The target is a bacterial 2Fe-2S ferredoxin-type domain-containing protein.

Target sequence: MNVNTQLSDISIVVNGECKNATISHRDLLIDVLRNEFGLTGTKRSCDAEVCGACTVLVDGKPVSSCSTLAMECEGASVQTIESAKNDEVMSAIQTAFVKHGALQCGFCTPGMIVAIRALLTRHSAPTVEQIKHYLHGNICRCTGYQKIIEAVQDTARTLNENS

Starting minibinder: DEIMRLLKIYAAERKILREYTLEAYDKLDGFSEEQKIEGMNLKGNVEYYQMLVLNIFQGDYEEDEMIALLREAIKQLMAAGKKFIDFIKNN

Structure prediction before any mutation:
Amino acid sequence: MNVNTQLSDISIVVNGECKNATISHRDLLIDVLRNEFGLTGTKRSCDAEVCGACTVLVDGKPVSSCSTLAMECEGASVQTIESAKNDEVMSAIQTAFVKHGALQCGFCTPGMIVAIRALLTRHSAPTVEQIKHYLHGNICRCTGYQKIIEAVQDTARTLNENS
Amino acid sequence: DEIMRLLKIYAAERKILREYTLEAYDKLDGFSEEQKIEGMNLKGNVEYYQMLVLNIFQGDYEEDEMIALLREAIKQLMAAGKKFIDFIKNN
């Protein structure tokens, strides 16, 4: 009898909606998000360098979905870039990124925006050092810190003025 | 089963480590240079063992072998995690 790894039903709240999947202990969160739930805004890096493209929030904290088992997230709340339509802060970050030209190919951008969303929850007026630290694994060599830092600072100002 | 039990232990430890990683970021301005170096080394050990456990879960092992490897790797992760967490709590 094969009593080891079988498929298990899990329940994850994804972008505010309860979703169910039948997965094994080997399934990565990024693959479940993309292939089971159709949420393809989270990008996988194919290169040996870490760029942070796969960053999502699990219970409000940034995690690398490409190195997180989906079973780790049973009963958790996951937030991806697609939630921006229902997250005023994340939407403001997206707007500021466009305004400041903090984009390049768009491949790394979803992970950066998600990491900044977590930063702004913990720090309403983050310092440049805090911004750099939260983006440590999310900045590729093609994108300079300057435009990203400006976009984050602009977002923080806008949110503080509206509060 | 035992693999799923071990996965739940691993997941709980990862949740705790994420929380303390963010607390470490909050405390960085107050750390001396020596404390920053020590914190980075402890975090690096945690990351090493997290990847070790992940690689075992994804590996092509017989069930009994996977269980034995997971037990040892998770034990090592929790030991590294304790050192990291204690460092953050005490500084």
């Amino acid at each position: 009898m094969n009593v080891n790894t079988q498929l298990s039903d899990i329940s994850i709240v994804v972008n505010g909606e309860c979703k169910n999947a039948t997965i094994s202990h080997r399934d990565l969160l990024i693959d479940v998000l993309r292939n089971e739930f159709g949420l393809t805004g989270t990008k996988r890096s194919c290169d040996a360098e870490v760029c942070g493209a796969c960053t999502v929030l699990v219970d409000g904290k940034p995690v690398s979905s490409c190195s997180t088992l989906a079973m780790e997230c049973e009963g958790a709340s996951v937030q991806t870039i697609e939630s921006a339509k229902n997250d005023e802060v994340m939407s403001a970050i997206q707007t500021a990124f466009v305004k400041h030209g903090a984009l390049q190919c768009g491949f790394c951008t979803p992970g950066m925006i998600v990491a900044i969303r977590a930063l702004l929850t913990r720090h309403s007026a983050p310092t440049v050092e805090q911004i750099k630290h939260y983006l440590h694994g999310n900045i590729c060599r093609c994108t300079g810190y300057q435009k990203i830092i400006e976009a984050v600072q602009d977002t923080a100002r806008t949110l503080n003025e509206n509060s | 089963d035992e693999i799923m039990r071990l996965l739940k232990i691993y997941a709980a430890e990862r949740k705790i480590l994420r929380e303390y990683t963010l607390e470490a970021y909050d405390k960085l301005d107050g750390f001396s240079e020596e404390q920053k170096i020590e914190g980075m080394n402890l975090k690096g050990n945690v990351e090493y063992y997290q990847m070790l456990v992940l690689n075992i879960f994804q590996g092509d092992y017989e069930e009994d072998e996977m269980i034995a490897l997971l037990r040892e790797a998770i034990k090592q992760l929790m030991a590294a995690g304790k050192k990291f967490i204690d460092f953050i709590k005490n500084n």

All structures here are computer models, and every effect on binding is predicted from them rather than measured.

## Round 1: Y10R, R14T

Binder Y10 and R14 both lie against target E72, and R14 also forms a salt bridge with it and a hydrogen bond to target T68. What happens with Y10R and R14T?

The calculation strongly disfavors the pair and finds no reliable binding pose. Threonine is short and uncharged, and an arginine one turn away may be a poor substitute.

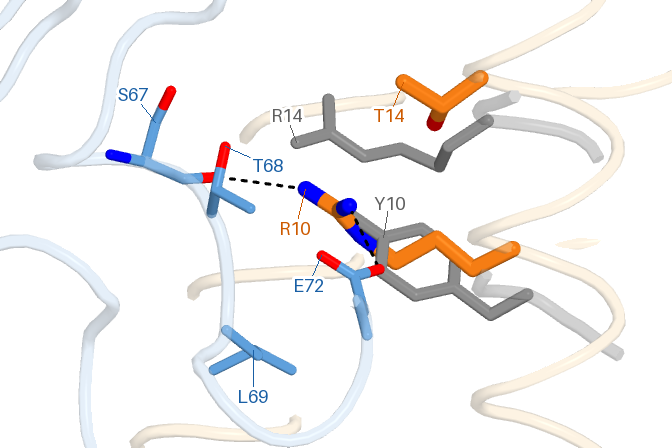
Y10R and R14T near target S67, T68, L69 and E72, with old side chains gray, new ones orange and target residues blue. Each close-up shows one of several predicted models, with close polar atoms joined by dashes; the text counts only contacts that most of the models share.

## Round 2: R14Y, E23A

What if R14Y puts a ring beside target E72, while E23A trims a side chain that only grazes target R122?

A much weaker binder is expected. Y14 makes no lasting contact, whereas A23 still grazes R122, so position 14 is the likelier cause.

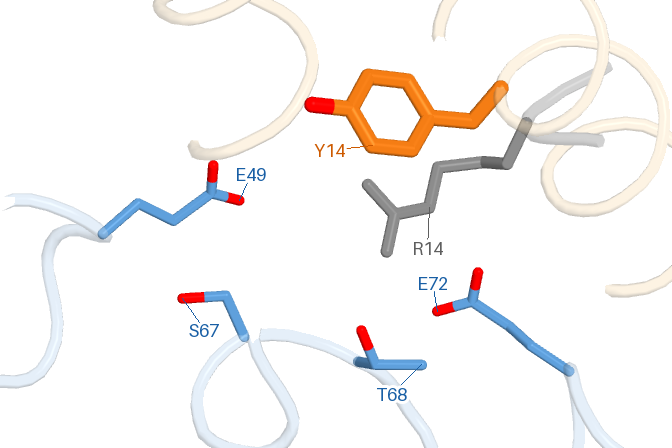
R14Y with target E49, S67, T68 and E72.

## Round 3: L7I, L54M, F57A, Q58R

Binder L7, L54 and F57 surround target L69, with L7 and F57 also touching target H25. Binder Q58 hydrogen-bonds to the backbone of target R26. How do L7I, L54M, F57A and Q58R fare?

They are disfavored. Although M54 keeps the leucine's partners and R58 adds contacts, I7 loses target M71 and A57 retains only a backbone bond to H25. Thinner hydrophobic packing probably outweighs the gains.

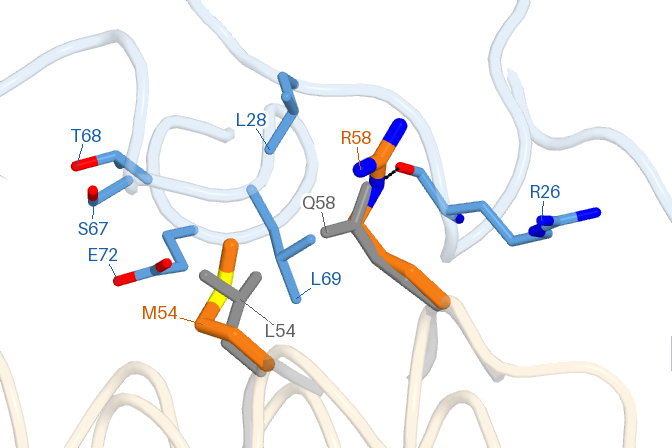
Q58R and L54M near target R26, L28, S67 and L69.

## Round 4: L7N, R18M, L54I, E63A

Binder R18 pairs with target E72, E63 brushes target V3, and L7 and L54 flank target L69. Where do L7N, R18M, L54I and E63A lead?

The variant is expected to bind far more weakly, and its placement is uncertain. Plausibly, asparagine is too polar for this patch, and methionine cannot replace the salt bridge.

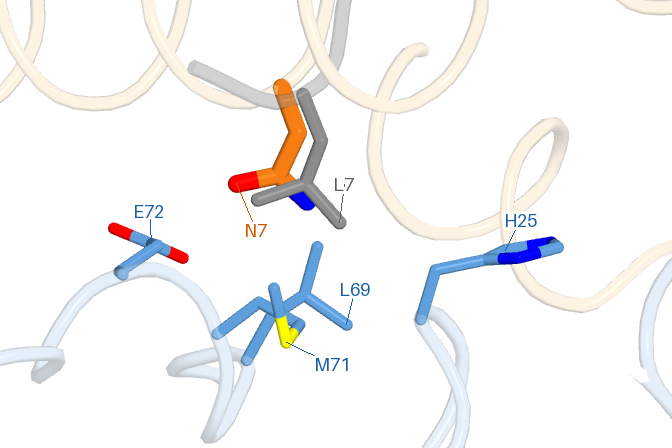
L7N with target H25, L69, M71 and E72.

## Round 5: E23D, D26E, L28Q, F57Y

Binder E23 grazes target R122, D26 engages target R122 and H123, L28 rests on target H133, and F57 covers target H25 and L69. What comes of E23D, D26E, L28Q and F57Y?

This set is heavily disfavored, with no dependable pose. Even mild changes in length or polarity may upset a close fit, though the culprit is unclear.

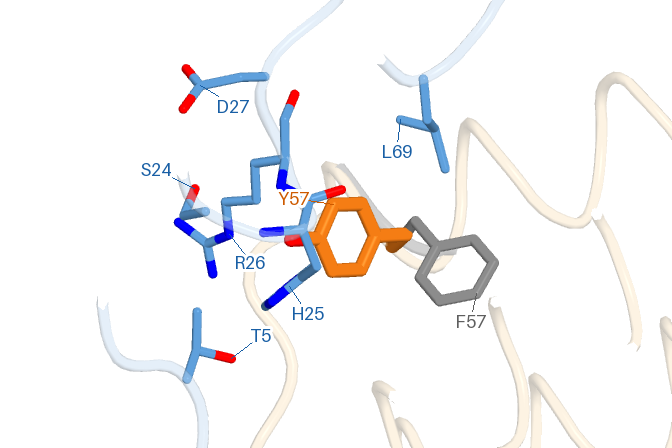
F57Y, laid onto the parent's pose, near target H25, R26 and L69.

## Round 6: M4I, Y10P, A11L, E63K

Binder M4 touches target M71, Y10 and A11 touch target E72, and E63 brushes target V3. What should we expect from M4I, Y10P, A11L and E63K?

The prediction is a far weaker binder with no settled pose. Proline is a natural suspect, since it interrupts a helix's backbone hydrogen bonds.

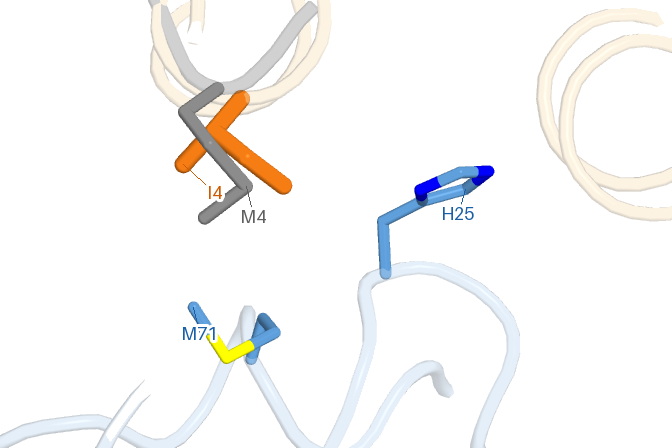
M4I, overlaid on the parent's pose, with target H25 and M71.

## Round 7: D1S, A11K, R18N, E63D

Binder D1 has no lasting contact and E63 hardly any, while A11 and R18 meet target E72. How does the design respond to D1S, A11K, R18N and E63D?

The calculation disfavors it. K11 gains a hydrogen bond to the backbone of target E74, but N18 trades target V63 and the E72 salt bridge for packing on target K61, probably a poor exchange.

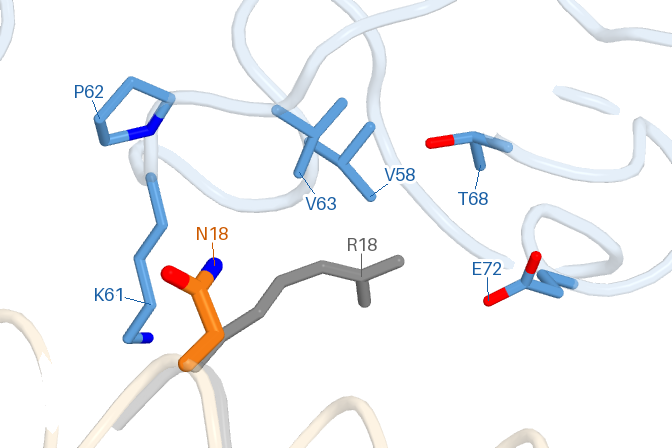
R18N near target K61, V63 and E72.

## Round 8: L22E, F57Y

Binder L22 nestles among target K61, P62, R122 and Y134, and F57 lies on target H25 and L69. With those positive charges near position 22, what do L22E and F57Y do?

Binding is expected to be much weaker, and no convincing pose emerges. Burying a carboxylate against proline and tyrosine may be costly, but F57Y, also present in round 5, could be responsible too.

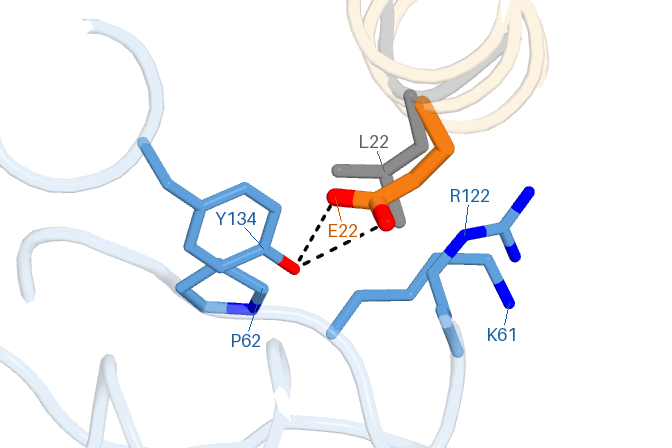
L22E among target K61, P62, R122 and Y134.

## Round 9: L7F, E19W

Binder L7 contacts target H25, L69 and M71, and E19 lies along target K61. What follows when L7F and E19W enlarge both?

The pair is strongly disfavored. F7 leaves H25 for target E72, which binder Y10 and A11 no longer touch, suggesting that the ring displaces the helix. W19 still meets K61 but offers it no opposite charge.

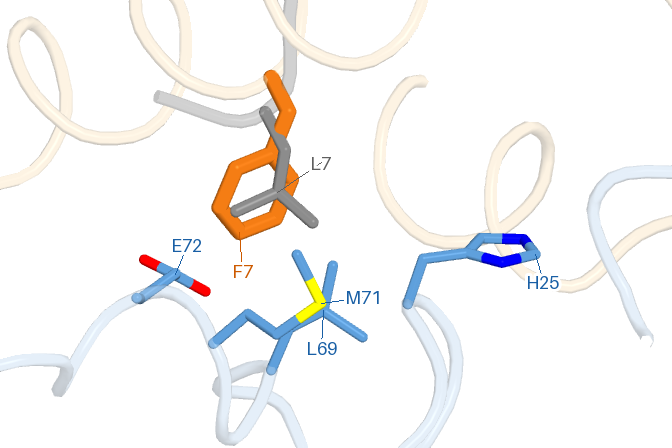
L7F with target H25, L69, M71 and E72.

## Round 10: R14H, Q58R

Binder R14 engages target T68 and E72, while Q58 meets target R26 and L28. Which way do R14H and Q58R move the prediction?

It stays about level, and the parent is kept. H14 hydrogen-bonds to E72, though both it and binder R18 now lack salt bridges there. R58 adds a backbone bond to R26 and packing on target R26 and L69, perhaps compensating.

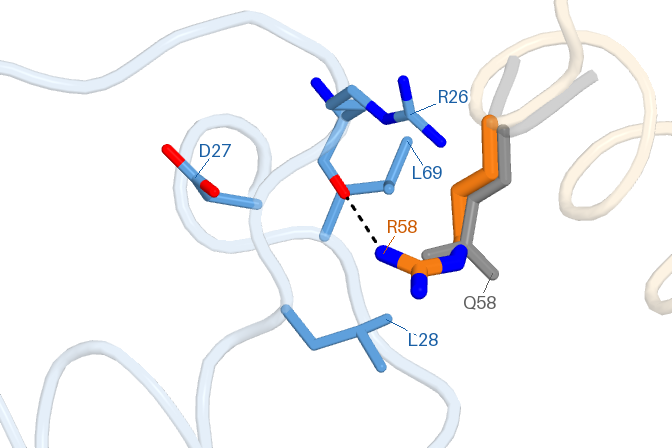
Q58R near target R26, D27, L28 and L69.

## Round 11: L28I, E63D

Binder L28 touches only target H133, and E63 skims target V3. What is the effect of L28I and E63D?

The calculation favors this design, which becomes the parent. I28 spreads across target E129, Q130 and H133, while binder D26 gains hydrogen bonds to target Q130 and Y134, and binder D29 to target T127. Since D63 has no steady partner, isoleucine probably helps seat this end of the helix.

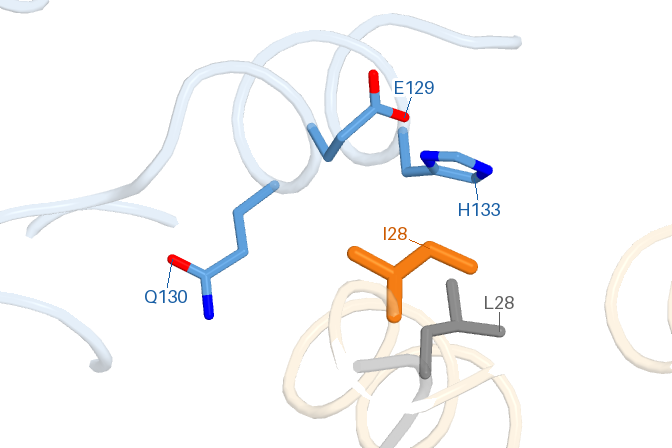
L28I with target E129, Q130 and H133.

## Round 12: R14K, I28L

Binder R14 holds target T68 and E72, and I28 spans target E129, Q130 and H133. How much do R14K and I28L matter?

The result is expected to be a much weaker binder. K14 keeps the salt bridge but swaps T68 for the backbone of target S67. L28 retreats to H133, and the bonds to target Q130 and T127 vanish. This supports a role for isoleucine, although lysine may share the blame.

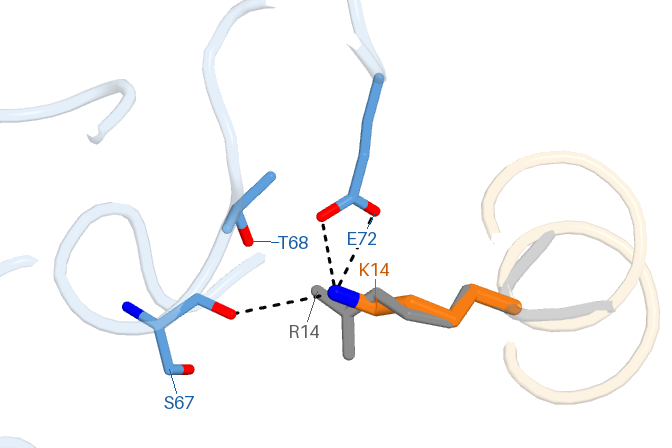
R14K with target S67, T68 and E72.

## Round 13: I3L, E23Q

In the parent, binder I3 only grazes target H25, as E23 does target R122. What about I3L and E23Q?

A stronger binder is expected, and both mutations carry forward. L3 now packs against H25, while Q23 remains marginal. Leucine's branch, farther from the backbone, may reach the ring better.

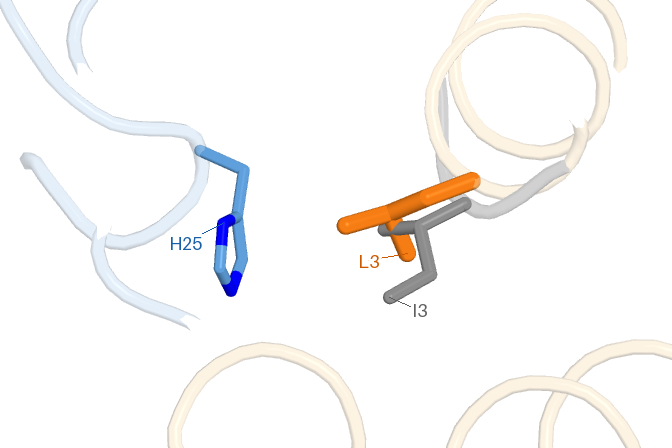
I3L beside target H25.

## Round 14: D1E, A11S, R14A, E19K

Binder D1 skims target Q6, A11 and R14 meet target E72, and E19 now forms salt bridges with target K61 and R122. How are D1E, A11S, R14A and E19K judged?

They are sharply disfavored, leaving the pose unresolved. Alanine cannot supply arginine's polar contacts, and K19 would face like charges; either could explain it.

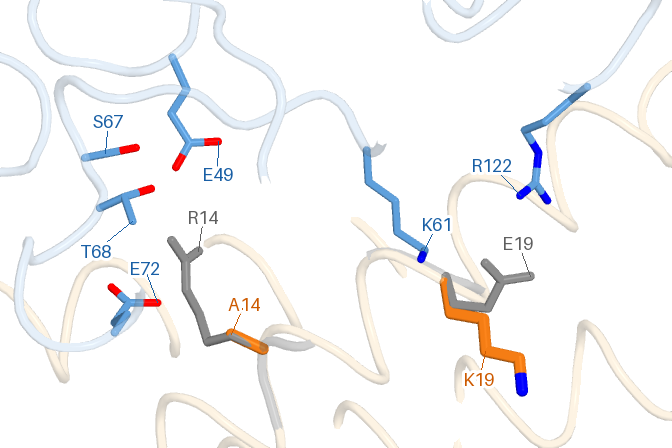
R14A and E19K, placed on the parent's pose, near target K61, T68, E72 and R122.

## Round 15: D1Q, I28N

Binder D1 is at the fringe of target Q6, and I28 covers target E129, Q130 and H133. What do the amides of D1Q and I28N bring?

The design is expected to bind more weakly. Q1 hydrogen-bonds to Q6 and N28 to H133, but packing on E129 and Q130 disappears, as does that of binder D29 on target T127. Coverage seems to count for more than these bonds.

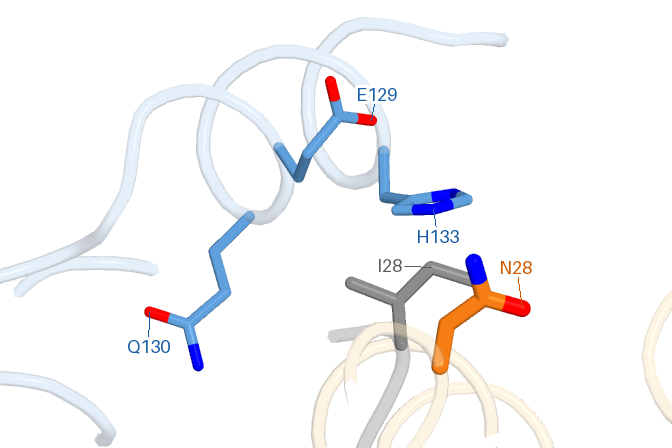
I28N with target E129, Q130 and H133.

## Round 16: L3N, Y10E, R18S, Y61F

Binder L3 touches target H25, Y10 and R18 meet target E72, and the backbone of Y61 bonds to target N4. What happens under L3N, Y10E, R18S and Y61F?

The calculation strongly disfavors them and yields no trustworthy pose. Adding a negative charge beside E72 while removing a positive one probably contributes.

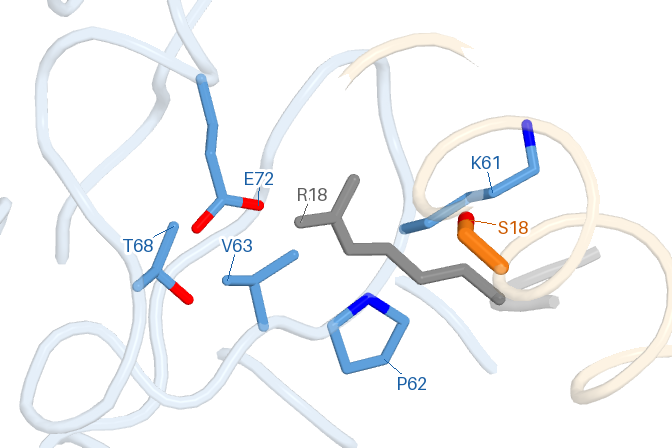
R18S, superimposed on the parent's pose, near target K61, V63 and E72.

## Round 17: T21I, L52Q, M66K, K83E

Binder T21, L52 and K83 have no lasting target contact, and M66 brushes target N4 and H25. Where do T21I, L52Q, M66K and K83E leave us?

This variant is favored and becomes the parent. K66 hydrogen-bonds to N4 and H25 despite the like charge of nearby target R26, which gains a salt bridge with binder D60. Those bonds are the likeliest explanation, though the other mutations, still out of contact, could act indirectly.

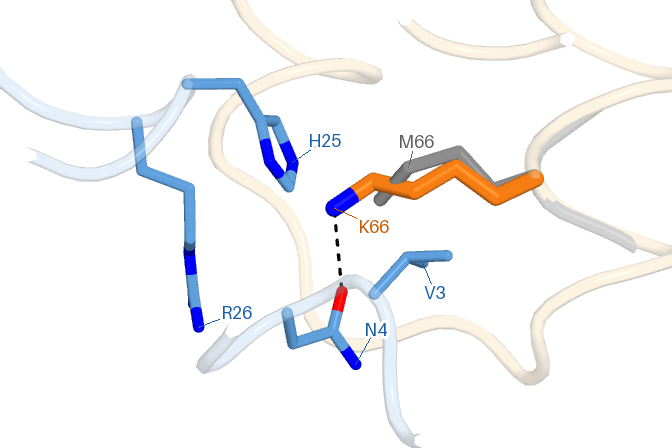
M66K with target V3, N4, H25 and R26.

## Round 18: L22M, D29H

Binder L22 sits among target K61, P62, R122 and Y134, and D29 hydrogen-bonds to target T127. What do L22M and D29H change?

A weaker binder is expected, so the parent stays. M22 keeps the same neighbors, but H29 loses T127 and binder I28 slips off target Q130. A new salt bridge from binder K36 to target E129 apparently does not compensate.

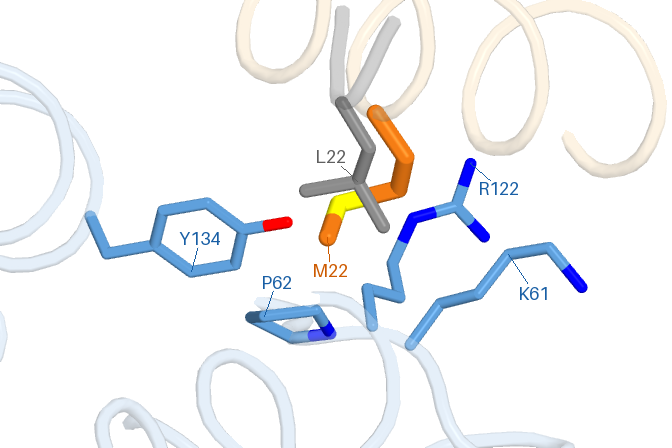
L22M among target K61, P62, R122 and Y134.

## What the target asks of a binder

The best design comes from round 17 and carries I3L, T21I, E23Q, L28I, L52Q, E63D, M66K and K83E. It is expected to be a much stronger binder than the start, and its modelled interface is confident.

Final sequence: DELMRLLKIYAAERKILREYILQAYDKIDGFSEEQKIEGMNLKGNVEYYQMQVLNIFQGDYEDDEKIALLREAIKQLMAAGKEFIDFIKNN

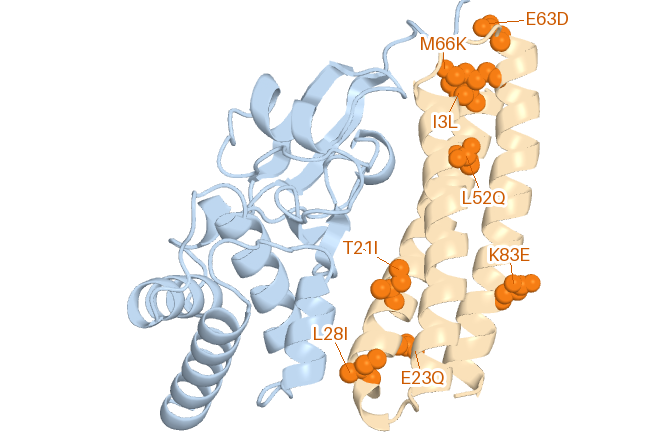
The final complex, with the target pale blue, the binder pale orange and side chains that differ from the start as orange spheres.

Because mutations came in groups, individual preferences are inferences. The predictions favor hydrophobic cover for target H25, L69 and M71, supplied by binder L3, M4, L7, L54 and F57. They also favor leucine at binder position 22, against target P62 and Y134, and isoleucine at 28, across target E129, Q130 and H133.

Around this packing, the favored designs match charges and hydrogen bonds. Binder R14 and R18 face target E72, although H14 is tolerated alongside R58. Binder E19 and D26 pair with target R122, D29 reaches target T127, D60 meets target R26, and K66 bonds to target N4 and H25.

The calculations argue against polar residues at binder positions 7, 22 and 28, a ring at 7, proline within the first helix, short side chains at 14 and 18, and charges that repel target E72, K61 or R122.